# An antibody Fv against a YbaB/EbfC family protein

The target is a YbaB/EbfC family nucleoid-associated protein from Streptosporangiaceae, possibly a single domain of it. Its site spans a set of strands and the neighbouring loops and helices.

Target sequence: MRPPAPGDDADYLADYFAEGQRIVRDLQAARAAIQQVEGQAQSKDGLVEAAADGTGGLTRLRIDPRALRLGNTALGREVTAVLRAAQEDAERQAQEIADRASSNAATLPPPLDETFVNERVEQAARNLL

Starting Fv: VH: EVQLVESGGGLVQPGGSLRLSCAASGFTLSDYYIHWVRQAPGKGLEWVARILPQKNAIRYADSVKGRFTISADTSKNTAYLQMNSLRAEDTAVYYCAKEEAVTIGEDEMVWGQGTLVTVSS VL: DIQMTQSPSSLSASVGDRVTITCRASQDVLGPSVNSVAWYQQKPGKAPKLLIYWNDHLESGVPSRFSGSGSGTDFTLTISSLQPEDFATYYCQQQLIYSLTFGQGTKVEIK

Folding the sequences together gives this model.
């Protein structure tokens, strides 16, 4: 690979910084999208519904009164299963966003100091999780 | 007594901005879904946005994405709808409504009385 | 998103008539899907008032002439004997975890 000509250095650095700014914006957008993830699940009969956020926190639980016929133990198992399924759905969505953002960050053009930039990009992508 | 009181409606020019408030009393706002629903004159109800303040979990209708921002200030027990780039079709009575996040049995939404937003040249 | 389609858009009926309003969800989320449908009454200049929740549960203080039924994608509000105070617009509402969806409304006019 040949070094850039003197006039080309300014254009190369300008393109490099513009691409770096794009990657930072994309990672910030991915973080915001992960914060808005909403995983959901329902029981087979639809009488128990749950939602979870990207951290696995419960955001909604809805139990149809007909589910009360199950009795305490069976209802508790059903609610627990639906909550876990909602959390798994949220985790899947968050992981997909993180994976896409990490893949896009790997397209940064080679800098004069690739190691420095790659370390910052990898750190930013890791912080999404 | 559970109440929601909307305020901040008024007359605004197209392209303008307006911020609506939804003051809650009798309950802690952060624990509930708070919705904005609008109704244009002579038209039906259109859901606009919702927030669960404790998680900052937010959703918008496609018709308002990018122009409206829902938020909440839990210290004031109040939700907000920031409306930017207003259009004539945004003219409506805006209601806020409270919905339970966790329910067994009865699932009642509690509505405010509404505030009128008029967007006209 | 799920769309809710009401039929008819308007109707005229006499006091004492049986009135039926239907509401159809655009998709079945699960098979058999359980959609949670509420019915609201709205009079001019007032906020909507809940009549029916969870498809067929009557809200406290609502007259027993109102009833709801249906499952899956098809839902019905019935007024068994229409009264003069039932002149209003009626909305079905699908309440899902991701969004609220209202039907377009059915205006009931008393002859």
């Amino acid at each position: 690979m040949r070094p850039p000509a003197p006039g080309d250095d300014a254009d190369y650095l300008a393109d490099y910084f513009a691409e770096g700014q794009r990657i930072v914006r994309d990672l910030q957008a991915a973080r915001a999208a992960i914060q808005q993830v909403e995983g959901q699940a329902q029981s087979k009969d639809g009488l128990v519904e749950a939602a979870a956020d990207g951290t696995g926190g419960l955001t909604r639980l809805r139990i149809d009164p007909r589910a009360l016929r199950l009795g305490n133990t069976a209802l508790g198992r059903e609610v627990t299963a639906v909550l876990r399924a909602a959390q798994e759905d949220a985790e899947r969505q968050a992981q997909e966003i993180a994976d896409r953002a990490s893949s896009n960050a790997a397209t940064l053009p080679p800098p004069l100091d690739e190691t420095f930039v790659n370390e910052r990009v990898e750190q930013a992508a890791r912080n999404l999780l | 007594e559970v109440q929601l009181v909307e305020s901040g409606g008024g007359l605004v020019q197209p392209g303008g901005s307006l911020r609506l408030s939804c003051a809650a009393s009798g309950f802690t706002l952060s624990d509930y879904y708070i919705h904005w629903v609008r109704q244009a004159p002579g038209k039906g109800l259109e859901w606009v946005a919702r927030i669960l303040p404790q998680k900052n979990a937010i959703r918008y209708a496609d018709s308002v994405k990018g122009r409206f921002t829902i938020s909440a200030d839990t210290s004031k027990n109040t939700a907000y709808l920031q409306m930017n780039s207003l259009r004539a079709e945004d003219t409506a009575v805006y209601y806020c409504a409270k919905e339970e996040a966790v329910t067994i049995g009865e699932d009642e939404m509690v509505w405010g009385q509404g505030t009128l937003v008029t967007v006209s040249s | 998103d799920i769309q809710m389609t009401q039929s008819p858009s308007s109707l005229s009926a006499s006091v004492g008539d049986r009135v039926t309003i239907t509401c159809r969800a655009s998709q079945d989320v699960l098979g058999p899907s359980v959609n949670s449908v509420a019915w609201y009454q709205q009079k001019p200049g007032k906020a909507p008032k809940l009549l029916i929740y969870w498809n067929d549960h009557l809200e406290s203080g609502v007259p027993s002439r109102f009833s709801g039924s249906g499952s899956g994608t098809d839902f019905t509000l019935t007024i068994s004997s229409l009264q003069p105070e039932d002149f209003a617009t009626y909305y079905c509402q699908q309440q899902l975890i991701y969004s609220l969806t209202f039907g377009q409304g059915t205006k009931v006019e008393i002859k």

Numbering runs sequentially along each chain, rather than by an antibody scheme. All structures and effects on binding were computed, and none has been tested experimentally.

Initially, heavy-chain CDR-H3 made backbone hydrogen bonds along the target strand at L61 and I63. CDR-H2 met target Q36, E38, D53 and T59, while the light chain reached target Q40, G46, R60 and R62 to P65. Each round altered the working design, the best so far, and was compared with it.

## Around the target strand

Round 1 tried light-chain V34Y + Q95E, a pair predicted to be harmless but no gain. In CDR-L1, the tyrosine gave up valine's contact with target G46 and only grazed Q42. In CDR-L3, the glutamate replaced a backbone hydrogen bond to target R62 with a salt bridge, while heavy-chain K55 lost its bridge to target D53. Gains and losses may have cancelled, and the starting design stayed.

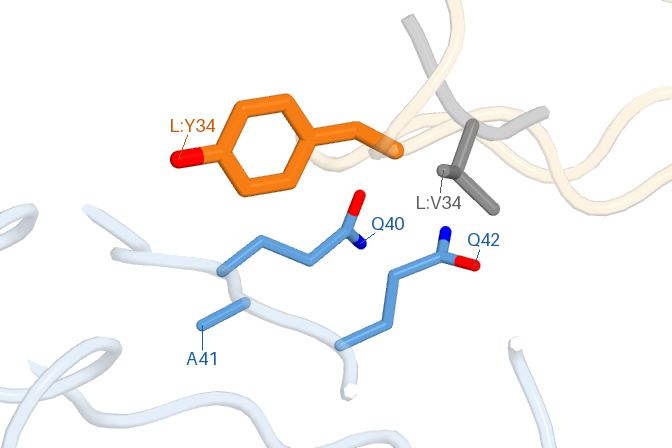
Light-chain V34Y near target Q40, A41 and Q42, with the old binder laid onto the new pose, the old side chain gray, the new one orange and target residues blue. Here and below, any dashes link polar atoms that lie close in one sampled model; the discussion ignores those that don't recur across predictions.

In round 2, heavy-chain L52Y + V102I was predicted to boost binding and became the working design. Both larger side chains kept their partners, target T59 and L61 respectively, and may have filled the space better. Elsewhere, light-chain D56 gained a salt bridge to target R66 and light-chain H57 met target P65, although heavy-chain Y33 lost its hydrogen bond to target E38.

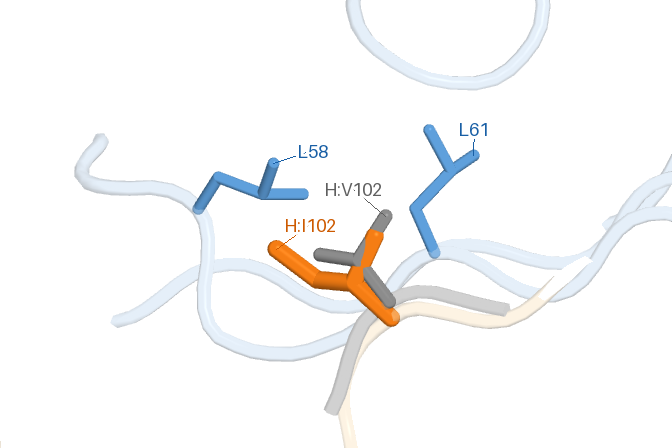
Heavy-chain V102I with target L58 and L61.

Heavy-chain T103D + G105N, in round 3, made the modelled interaction far weaker and was discarded. Both CDR-H3 positions had bonded to the target strand's backbone, and the variant could not be placed reliably. These short polar side chains may have disturbed the pairing, since both can compete for backbone hydrogen bonds.

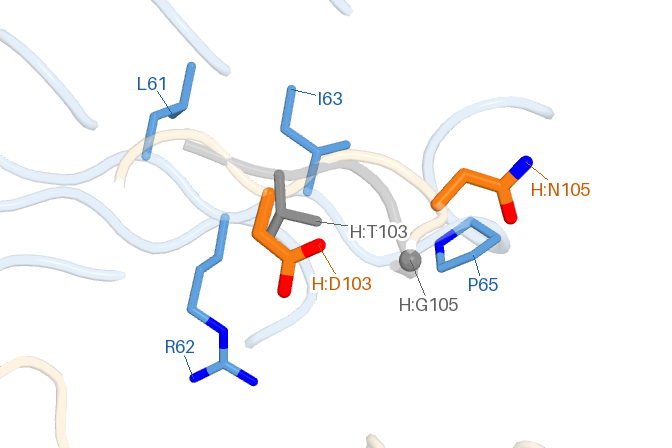
Heavy-chain T103D + G105N with target L61, R62, I63 and P65.

Round 4 combined heavy-chain I104L with light-chain N35G + W54Q, which was predicted to be damaging and was dropped. The isoleucine had touched target I63 and L68, the asparagine had skimmed D45 and G46, and the CDR-L2 tryptophan had covered L47 and R62 to D64. Losing that broad ring is a plausible cause, but the new binding geometry was too uncertain to tell.

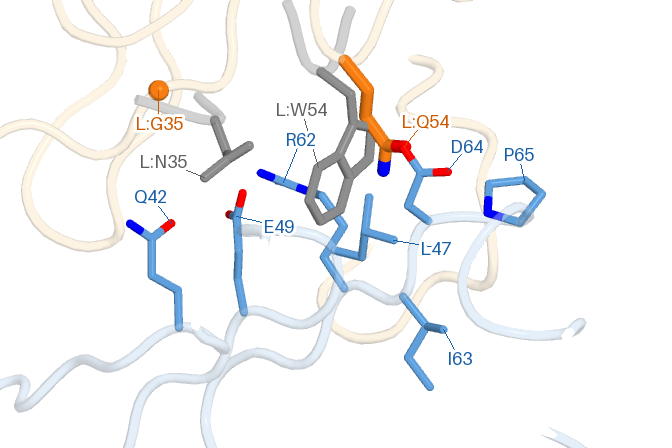
Light-chain W54Q + N35G with target Q42, L47, E49, R62, I63, D64 and P65.

## The charged flanks

With heavy-chain R59I alone, round 5 was predicted to diminish binding, so arginine stayed. This CDR-H2 residue had formed a salt bridge with target E38 and a hydrogen bond to the Q36 backbone. Isoleucine could supply neither, and new CDR-L3 contacts with target Q40 and E49 apparently did not compensate. The acidic patch seemed to prefer a positive neighbour.

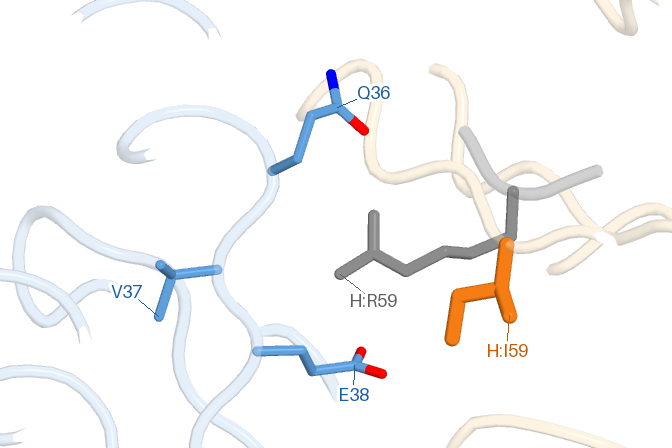
Heavy-chain R59I with target Q36, V37 and E38.

Round 6, light-chain N35M + D56Q, was predicted to be tolerated, without displacing the working design. Methionine found no lasting partner where asparagine had made little contact. Glutamine still lay against target R66 but lacked the salt bridge, and light-chain Q95 let go of target R62. Neither polar link appeared essential.

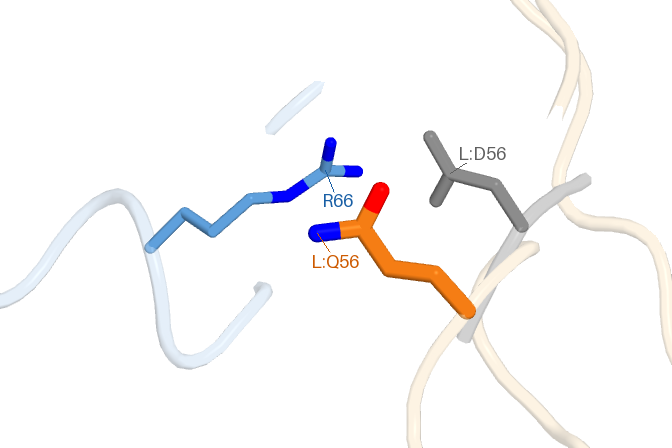
Light-chain D56Q with target R66.

The modelled interaction weakened in round 7 with heavy-chain Y52K + light-chain Y98A, and neither was kept. Lysine scarcely reached target T59, where the ring had rested, and alanine exchanged a faint contact with target E38 for one with Q40. Heavy-chain R59 also lost its bond to target Q36, and light-chain contacts with target R62 and P65 lapsed. Removing the aromatic rings may have loosened the wider interface.

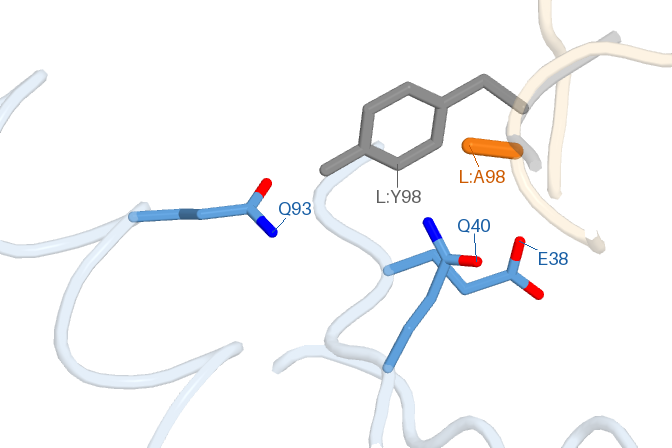
Light-chain Y98A with target E38, Q40 and Q93.

## CDR-H3 and the light-chain loops

Round 8 brought heavy-chain G105F + light-chain S33F, predicted to be advantageous and carried forward. Heavy-chain F105 preserved the backbone bond to target I63 and added a ring against I63, D64, P65 and L68, a largely nonpolar patch. Light-chain F33 covered target Q40, A41 and Q42, where serine had made no lasting contact, and neighbouring V34 gained a backbone bond to target Q42. Either ring, or both, could have helped by burying more surface.

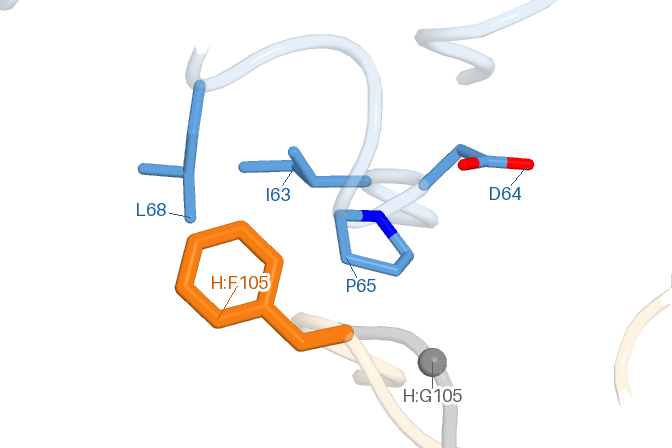
Heavy-chain G105F with target I63, D64, P65 and L68.

For round 9, heavy-chain F105L with light-chain P32I + I97L was predicted to be harmful and was set aside. Heavy-chain L105 held the backbone bond and still met target P65 and L68, but no longer covered I63 and D64. Light-chain position 32 remained marginal beside target Q42, while L97 withdrew from target E49 to A51 and R60, only brushing Q40. Reduced coverage by the heavy chain was one possible cause.

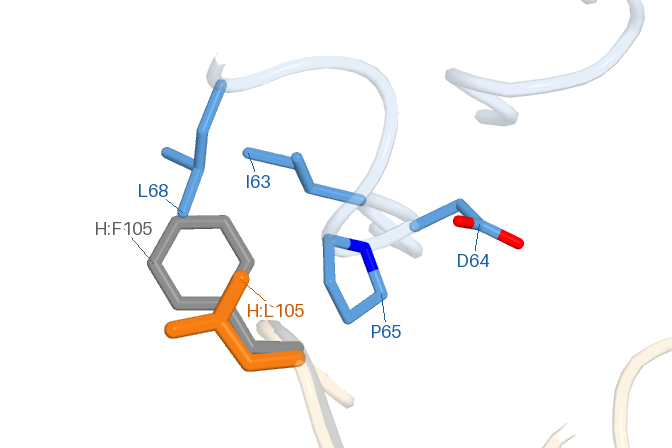
Heavy-chain F105L with target I63, D64, P65 and L68.

Heavy-chain T103Q with light-chain S36T + I97V strengthened the modelled interaction in round 10, giving a new working design. Glutamine retained the backbone bonds to target L61 and I63 and laid its longer side chain against R62, which light-chain T36 also just reached. Yet light-chain V97 lost all of isoleucine's contacts, and heavy-chain I102 left target L61. The contacts do not readily explain the gain, though they suggest light-chain position 97 was no anchor.

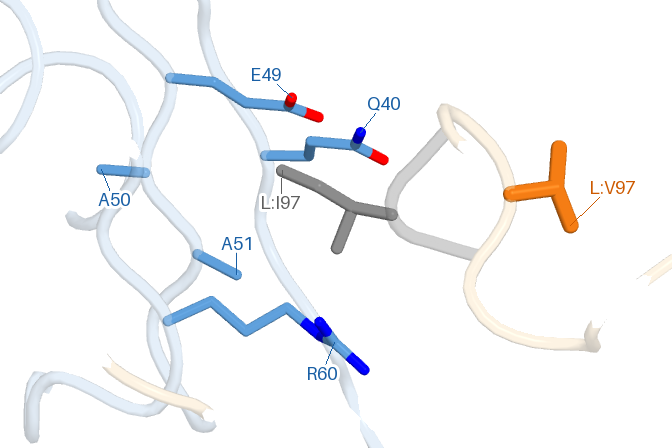
Light-chain I97V with target Q40, E49, A50, A51 and R60.

## The heavy-chain face and its neighbours

Round 11 paired heavy-chain Y52K + E100Y, was predicted to diminish binding sharply, and went no further. This time lysine did rest against target T59. In CDR-H3, glutamate had been at the fringe of target R60, and tyrosine found no stable partner. Removing a negative charge and adding a positive one near that arginine may have been unfavourable, but the contacts do not account for so large a drop.

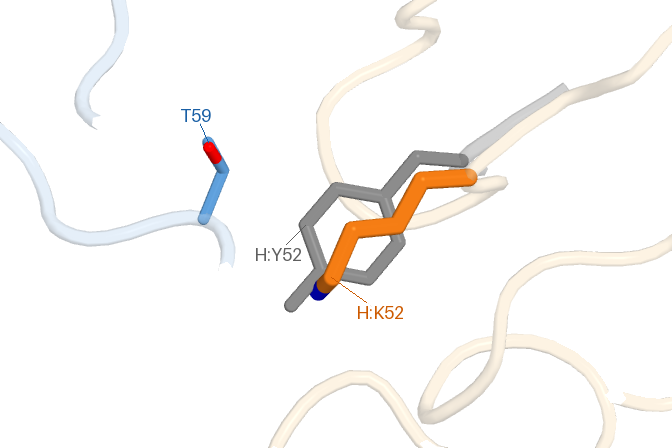
Heavy-chain Y52K with target T59.

On its own, heavy-chain A57L was predicted to be helpful in round 12 and was adopted. Alanine in CDR-H2 had hardly reached target Q36, whereas leucine nestled against Q36, E38 and T59. Heavy-chain Y33 also settled against target T59. Leucine probably filled a gap lined by the carbon portions of these polar residues.

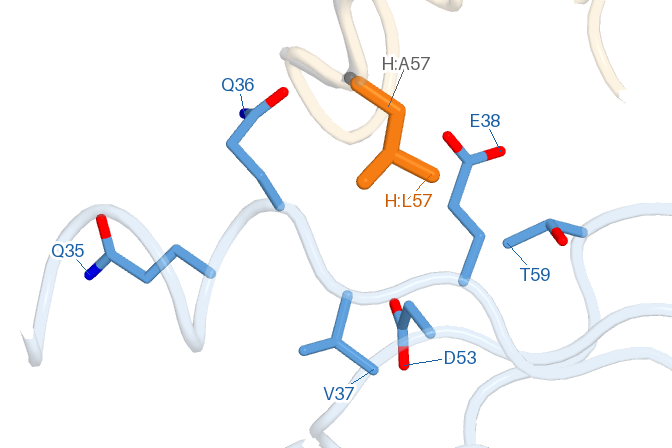
Heavy-chain A57L with target Q35, Q36, V37, E38, D53 and T59.

Round 13 tested heavy-chain I58V + R59K with light-chain Y98S; predicted binding hardly moved, and the working design stood. Valine kept the backbone bond to target Q36, which needs no particular side chain. Lysine and serine both lost their predecessors' hold on target E38, and lysine also lost Q36. The contacts leave this tolerance unexplained, although lysine, unlike isoleucine in round 5, preserved the positive charge.

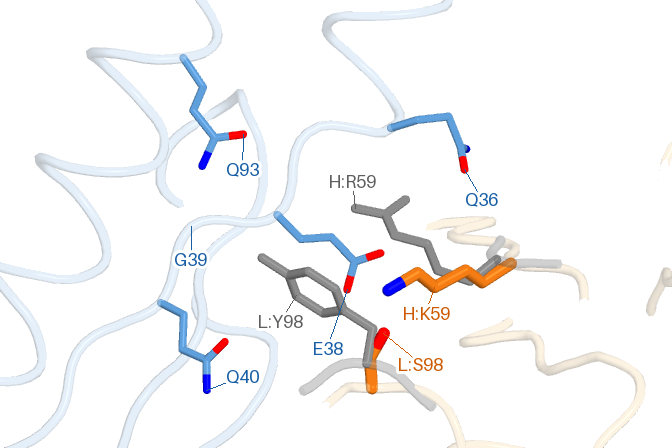
Light-chain Y98S + heavy-chain R59K with target Q36, E38, G39, Q40 and Q93.

In round 14, heavy-chain R50P + light-chain F33K made the modelled interaction weaker and was rejected. Proline removed a CDR-H2 salt bridge to target E38, and lysine merely grazed target Q42 where the ring had spanned Q40 to Q42. Either loss could have mattered.

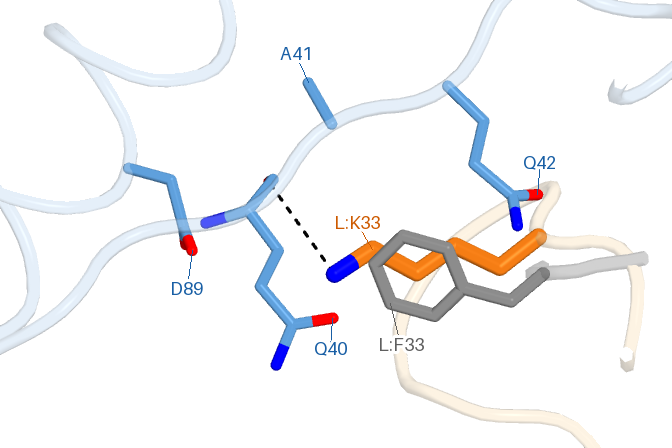
Light-chain F33K with target Q40, A41, Q42 and D89.

Heavy-chain A101P, in round 15, was predicted to be tolerated but offered no advantage and was not retained. The CDR-H3 backbone bond to target L61 survived, presumably through the carbonyl, since proline has no amide hydrogen. At target T59, heavy-chain K55 gained contact as Y33 lost some.

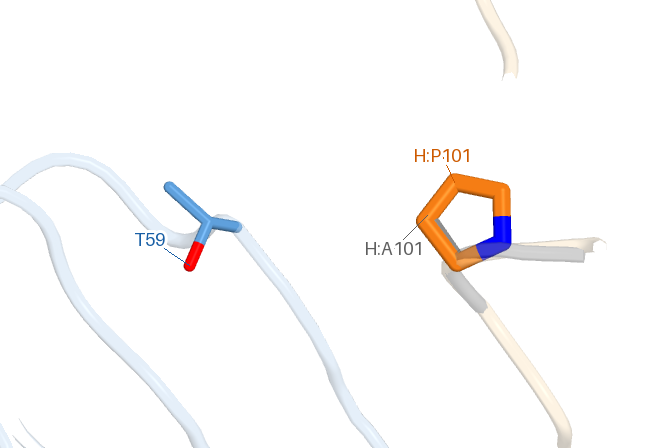
Heavy-chain A101P with target T59.

## What the target wants

The best design came from round 12, with a confidently modelled interface and far better predicted binding than the start. It carried heavy-chain L52Y + A57L + V102I + T103Q + G105F and light-chain S33F + S36T + I97V.

Final Fv: VH: EVQLVESGGGLVQPGGSLRLSCAASGFTLSDYYIHWVRQAPGKGLEWVARIYPQKNLIRYADSVKGRFTISADTSKNTAYLQMNSLRAEDTAVYYCAKEEAIQIFEDEMVWGQGTLVTVSS VL: DIQMTQSPSSLSASVGDRVTITCRASQDVLGPFVNTVAWYQQKPGKAPKLLIYWNDHLESGVPSRFSGSGSGTDFTLTISSLQPEDFATYYCQQQLVYSLTFGQGTKVEIK

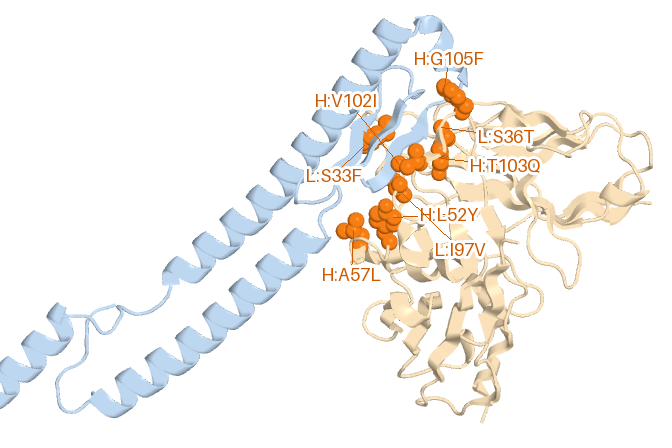
The whole final complex, with the target pale blue, the binder pale orange and side chains that differ from the start as orange spheres.

The predictions favour backbone pairing from heavy-chain positions 101, 103 and 105 to target L61 and I63, surrounded by large side chains. These were heavy-chain F105 against target P65 and L68, heavy-chain Y52 and L57 around target T59, light-chain F33 over target Q40 to Q42, and light-chain W54 over target R62 to P65. They also favour positive charge at heavy-chain 50 and 59 near target E38. Heavy-chain E99 and K55, never varied, bridged to target R60 and D53.

The predictions argue against isoleucine at heavy-chain 59, the combination of heavy-chain D103 and N105, lysine at heavy-chain 52, and replacing the large rings just named. Only heavy-chain A57L and R59I had an effect traceable to a single change, so the other preferences remain inferences from combinations.